Side-chain changes in a minibinder for a Brassica zinc finger protein

The target was a GRF-type zinc finger domain-containing protein from Brassica, or possibly one domain of it: MLQCAADAQYGIPTRCMCGSRIINEVRGKEEYDSLPGKRFFTCKNYEDDGLHFRHLWVFGVQEEIESLTKRVKESEEVILLMAKLNKQIETLEEQVHDLNVKVRVPQKLKKQQ

The starting design was a minibinder of 70 residues: SNNMSPAEELRERKLELLGILRSNLSDARRTLKATRASTSMSPAHKRAGRRSIRADMRLMRSFIRQARAL

Predicted structure:
Amino acid sequence: MLQCAADAQYGIPTRCMCGSRIINEVRGKEEYDSLPGKRFFTCKNYEDDGLHFRHLWVFGVQEEIESLTKRVKESEEVILLMAKLNKQIETLEEQVHDLNVKVRVPQKLKKQQ
Amino acid sequence: SNNMSPAEELRERKLELLGILRSNLSDARRTLKATRASTSMSPAHKRAGRRSIRADMRLMRSFIRQARAL
Repeated sequence: MLQCAADAQYGIPTRCMCGSRIINEVRGKEEYDSLPGKRFFTCKNYEDDGLHFRHLWVFGVQEEIESLTKRVKESEEVILLMAKLNKQIETLEEQVHDLNVKVRVPQKLKKQQ
Repeated sequence: SNNMSPAEELRERKLELLGILRSNLSDARRTLKATRASTSMSPAHKRAGRRSIRADMRLMRSFIRQARAL
């Protein structure tokens, strides 16, 4: 059940709500529609009963590109954040090193004296 | 879940989308040729059909450019 909702997020679903595969349908030029060659993403076992997926190809592709663009942008934001955090870690490591040197150098000089 | 990393998943979805778009573009070219050669469609039907097919082809090319840039 939750897997079906996840598939709907991509704009070009792999499966219909009935569990059948989605195919890339092309209407023949002999269709009663005056615009031959219309394309759809359609349930393999499509019936006109309201229980099966059928959508114009443009809407599916548009939603898929939008979804992919969002995922890429989110991935880029994570990469930038990780770079900032790594730089902060390097700075803190340098500060700890500097503090360790300051403590050890005064003690070492004191012992030599 | 599958063994695919998020980056591999994005790449696979991108390639699948490009495959669909390129296949649809090829099919649209064939449909355009068939519409031109039709003897059963009126000239008005042919003009409307070709106009619609060419509009879809422009969108397919635009989507291919967008998908390649991802």

The target site combined a helical stretch from W57 to S75, strand residues such as G37 and R39, and loops that included G28, E31 and P36. The binder faced it with two helices. All structures and binding effects described here were predicted by computer, and none was measured in a laboratory. Each variant was compared with the template, meaning the best design up to that point.

The first variant carried L70Y at the binder's tip, where leucine rested against target L68 and T69. Predicted binding was far weaker. No reliable bound arrangement emerged, so contacts could not explain the loss, though tyrosine may have been too bulky for this spot.

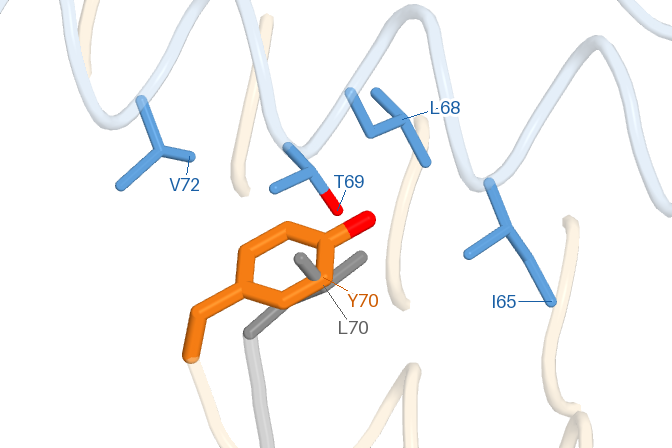
L70Y, with the old side chain in gray, the new one in orange, and target I65, L68, T69 and V72 in blue. Dashes in these pictures mark polar contacts in a single prediction; the discussion ignores those that don't recur across predictions.

The next variant combined L10I in the first helix with H45F in the second. L10 touched target L68 and R71, while H45 had no consistent partner. The pair was predicted to bind better and became the template. I10 lay against target R71 and V72, and F45 reached target P36. An aromatic ring suits the nonpolar face of proline, but the gain could not be assigned to either change alone.

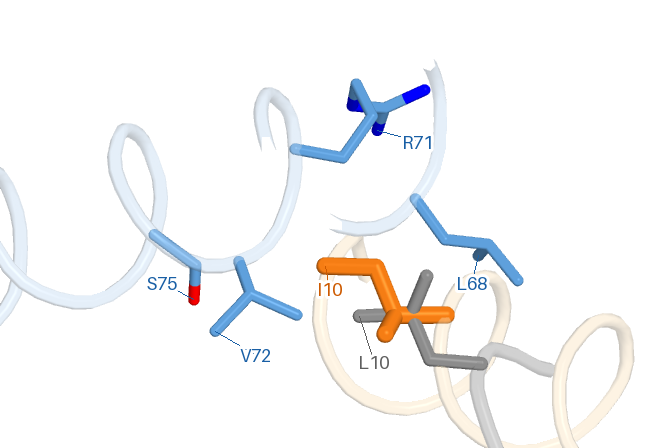
L10I beside target L68, R71, V72 and S75.

G49K added a long side chain to the second helix, where glycine had only grazed target P36. The modelled interaction got stronger, and the change was kept. K49 lay against target G28 and P36, and binder S52 gained contact with target G37. Lysine's hydrocarbon stem probably filled empty space, and replacing glycine may also have steadied the helix.

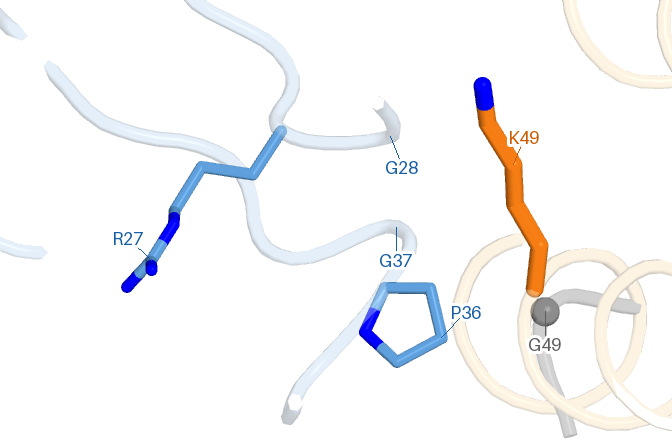
G49K with target R27, G28, P36 and G37.

E9D and S52N came together. In the first helix, E9 formed a salt bridge with target R71; in the second, S52 hydrogen-bonded to the backbone of target G37. Predicted binding was about the same, and the template stayed. D9 kept the salt bridge and N52 bonded to the backbone of target P36, so each replacement seemed to do a similar job.

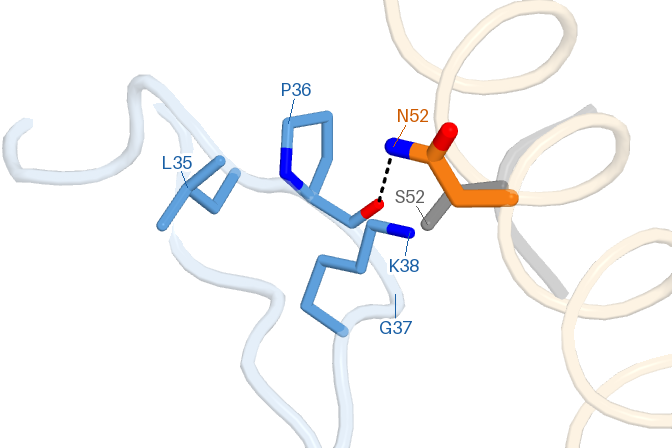
S52N near target L35, P36, G37 and K38.

F45D put a small acid in place of the ring, which in this template touched target G28, E30 and P36. The variant was predicted to bind worse. D45 found no lasting partner, and binder K49 and S52 lost their packing against target P36 and G37, respectively. The ring may have helped seat its neighbors too.

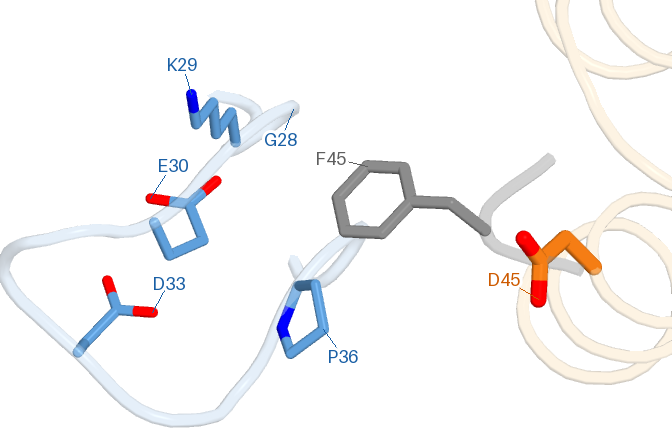
F45D with target G28, E30, D33 and P36.

D56N removed a charge from the second helix, where aspartate touched and hydrogen-bonded to target W57. It was predicted to be helpful and joined L10I, H45F and G49K in the template. N56 still touched W57 without that bond, while binder L21 and N24 gained contact with the tryptophan, N24 through a hydrogen bond. Some packing was lost elsewhere, but a neutral amide was plausibly easier to bury beside this large ring.

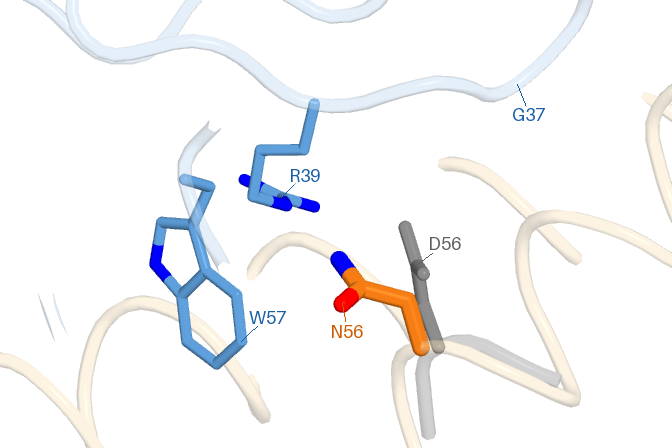
D56N beside target G37, R39 and W57.

F45R placed a positive charge where the ring now met target G28, E31 and P36. The modelled interaction got much weaker. R45 formed a salt bridge with target E31, but the binder shifted, losing hydrogen bonds from its R13 to target S67 and from its N24 to target W57. An attractive charge pair apparently could not replace the ring's packing.

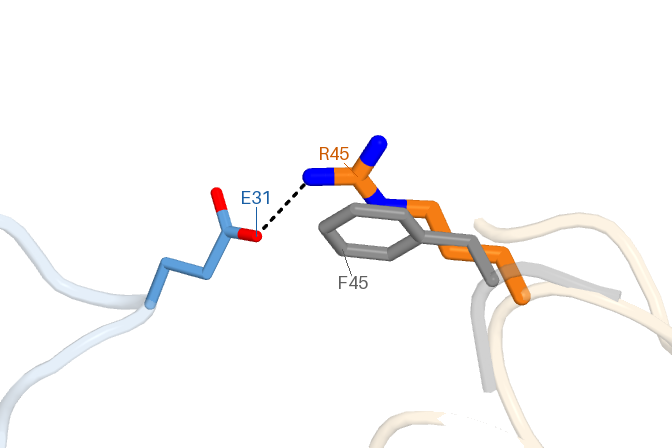
F45R and target E31, with the old binder overlaid on the new pose.

S52V replaced a serine that hydrogen-bonded to the target backbone at P36 and G37. Predicted binding was weaker. Valine touched target G37 and K38 but made neither bond, and binder S42 lost its bonds to target E31. Lacking a hydroxyl, valine probably covered polar backbone groups without satisfying them.

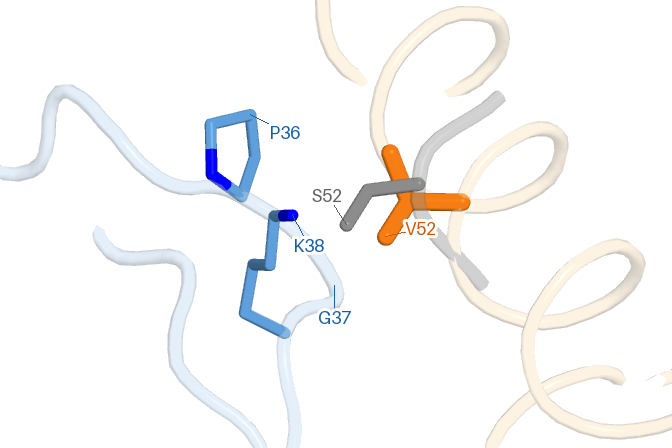
S52V against target P36, G37 and K38.

F45E exchanged the ring lying on target G28, E31 and P36 for glutamate. This variant was predicted to bind far worse. E45 made no stable contact, and the binder moved. Repulsion from the acidic target loop may have contributed, but since arginine also fared poorly, lost packing was the simpler explanation.

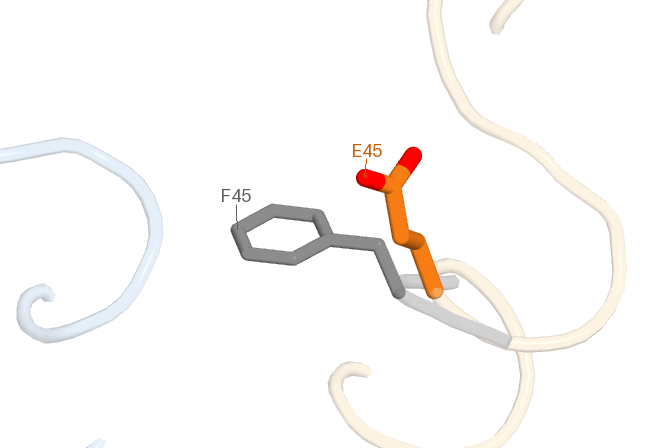
F45E, with the old binder overlaid on the new pose and no target residue close enough to draw.

F45Q was paired with K49R. Both original residues touched target P36, and K49 also hydrogen-bonded to the backbone of target G28. Together the changes were predicted to be very harmful. In a shifted complex, Q45 had no regular partner and R49 formed a salt bridge with target D33. Giving up the shared hold on the proline probably outweighed that new bridge.

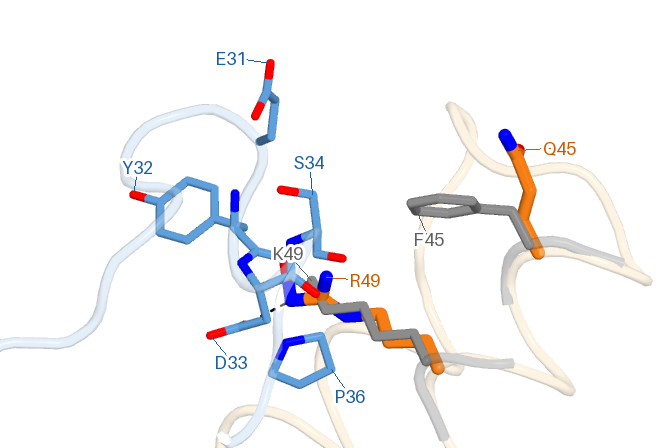
K49R and F45Q near target E31, D33 and P36, with the old binder superimposed on the new pose.

Another variant joined F45T, at the contact with target G28, E31 and P36, to M60V, where the second helix's methionine lay against target R39 and W57. The modelled interaction got weaker. The binder changed position, T45 held nothing consistently, and V60 only brushed W57. Both short, branched side chains may have lacked the reach, though their effects were not separated.

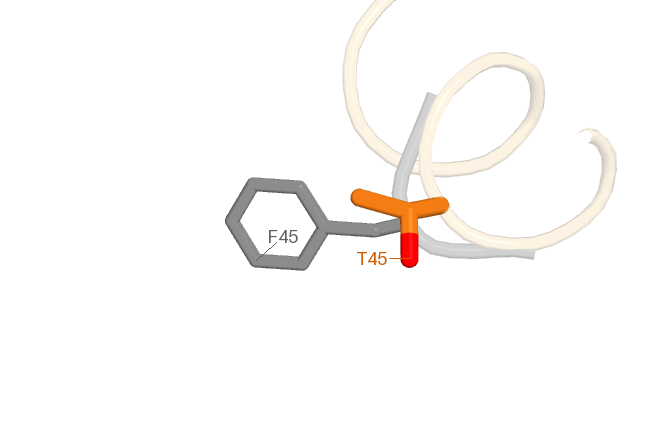
F45T, with the old binder placed on the new pose and no target residue within drawing range.

N24S was tested with F45E. Binder N24, in the first helix, hydrogen-bonded to target W57 and the target's own N24, while F45 covered the target loop around P36. The combination was predicted to bind worse. S24 still touched W57 but made neither bond, and E45 was unengaged in the displaced binder. F45E had been harmful in the predictions by itself, so the serine's effect remained unclear.

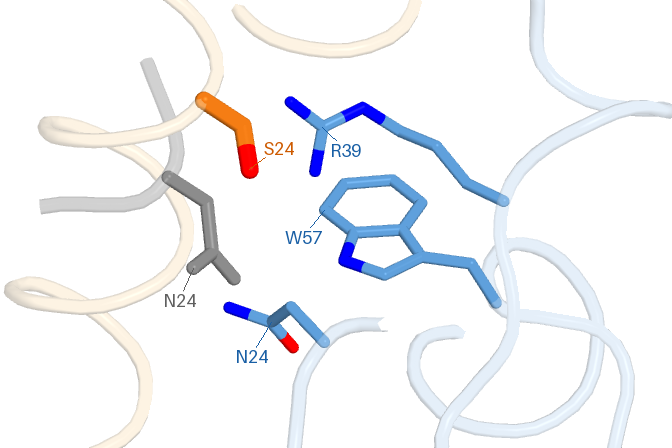
Binder change N24S with target N24, R39 and W57.

F45E was then combined with S52M, replacing both the ring on target P36 and the serine bonded to the target backbone at P36 and G37. Predicted binding was weaker. The binder settled differently, with M52 against target L35, E45 lacking a steady partner and binder L21 parted from target W57. The new contacts apparently did not repay those lost.

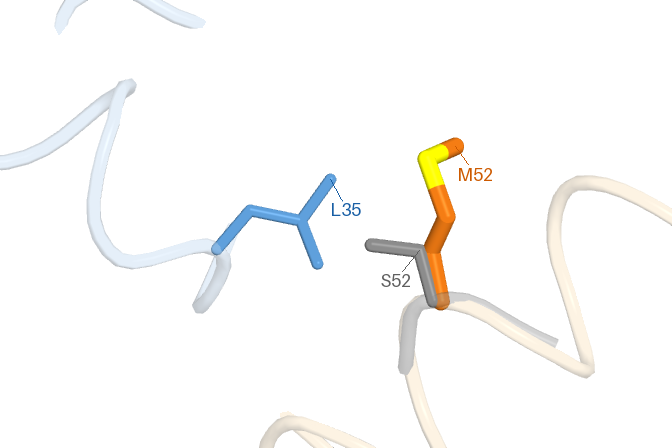
S52M beside target L35, with the old binder overlaid on the new pose.

R13K and A48L altered both helices. R13 made a salt bridge with target E64, hydrogen-bonded to S67 and touched L68, though it sat near the target's like-charged R71. A48 only skimmed target P36. The variant was predicted to bind much worse. K13 retained just the L68 contact, and L48 gained no stable one. Lysine may have been unable to bridge partners as arginine's broad tip did, but A48L could have shared the blame.

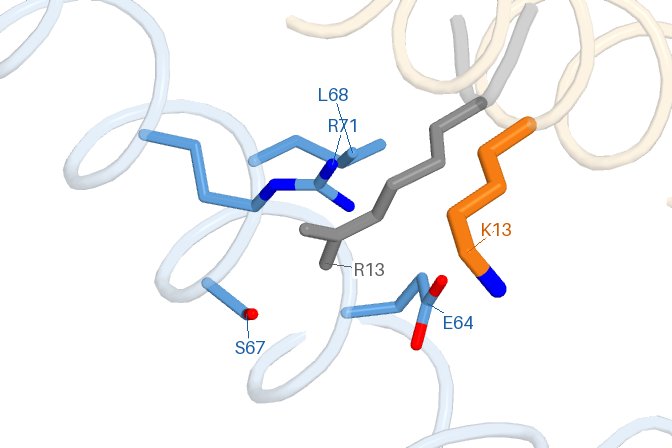
R13K among target E64, S67, L68 and R71.

S42Y changed the binder's connecting loop, where serine hydrogen-bonded to target E31 through both backbone and side chain. It was predicted to be harmless, with no clear gain, and was not kept. Y42 preserved the backbone bond, and binder F45 picked up target D33. The serine's side-chain bond therefore seemed replaceable.

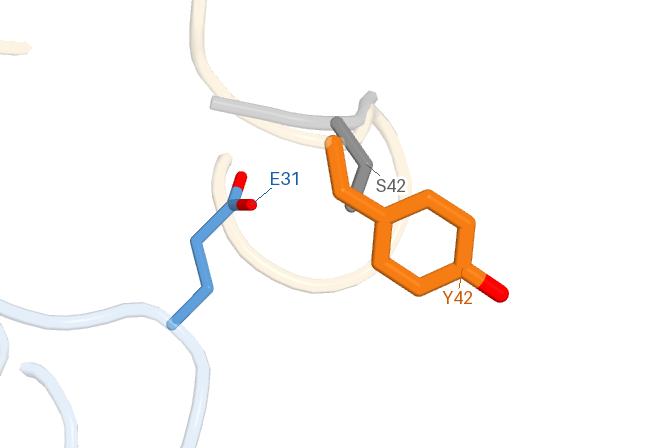
S42Y next to target E31.

F45Q alone put a neutral amide where the ring met target G28, E31 and P36. The modelled interaction became far weaker. Q45 formed no persistent contact, and the binder slid into another position. A large loss thus needed neither K49R nor an added charge, which again pointed to the missing ring.

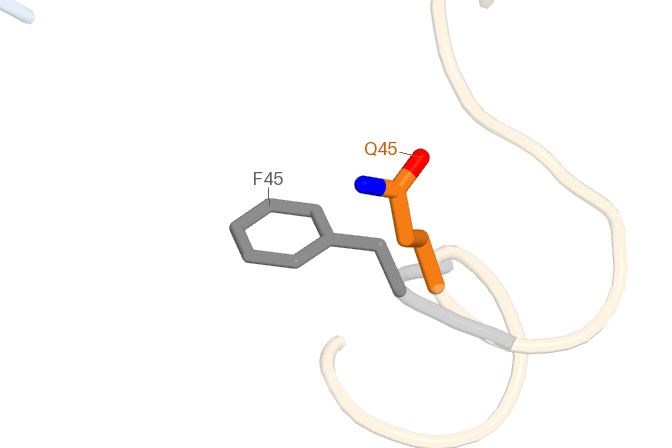
F45Q, with the old binder superimposed on the new pose and no target residue near enough to show.

S40R lengthened a binder loop residue that had only slight contact with target E31. Predicted binding was essentially unchanged, and the template was retained. Arginine also scarcely reached E31, suggesting that this position was too peripheral for an opposite charge to help.

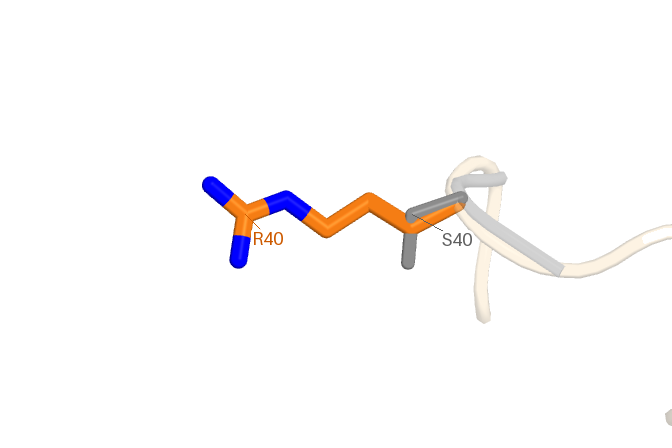
S40R, with no target residue close enough to appear.

S52M by itself replaced the serine bonded to the target backbone at P36 and G37. It was predicted to be very harmful. M52 had no consistent contact, and binder N56 lost touch with target W57. Like valine, methionine could not supply the hydrogen bond that serine and asparagine offered, a likely cause of the loss. The contacts did not explain why pairing it with F45E had cost less.

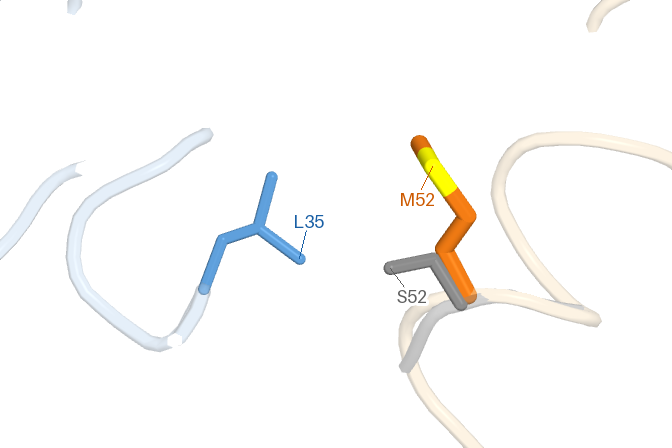
S52M and target L35, with the old binder placed on the new pose.

The best design overall carried L10I, H45F, G49K and D56N. It had a confidently modelled interface and was predicted to bind far better than the start. Its sequence was: SNNMSPAEEIRERKLELLGILRSNLSDARRTLKATRASTSMSPAFKRAKRRSIRANMRLMRSFIRQARAL

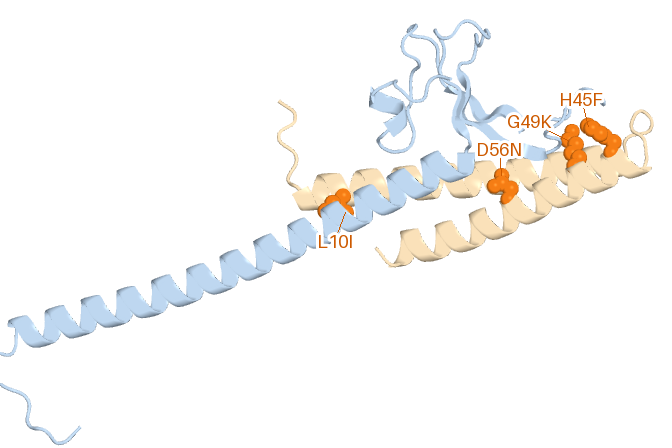
The whole final complex, with the target in pale blue, the binder in pale orange and the changed side chains as orange spheres.

Against this target, the predictions favored a binder that held both the loop around P36 and the helical stretch. At the loop, they favored phenylalanine at binder position 45, lysine over glycine at 49, and a small hydrogen-bonding residue at 52. Beside target W57, they preferred neutral asparagine to aspartate at binder position 56, with binder L21, N24 and M60 surrounding the ring. Along the target helix, binder I10, L59, F63 and L70 supplied nonpolar packing, while E9 and R13 made salt bridges, although several of these positions were never varied alone or at all.

The predictions disfavored charged or polar replacements for binder F45, nonpolar residues at 52, tyrosine at 70, and the pairing of R13K with A48L. Binder loop positions 40 and 42 tolerated larger side chains without benefit. Even beside the target's acidic loop, new salt bridges did not make up for lost aromatic packing in the models.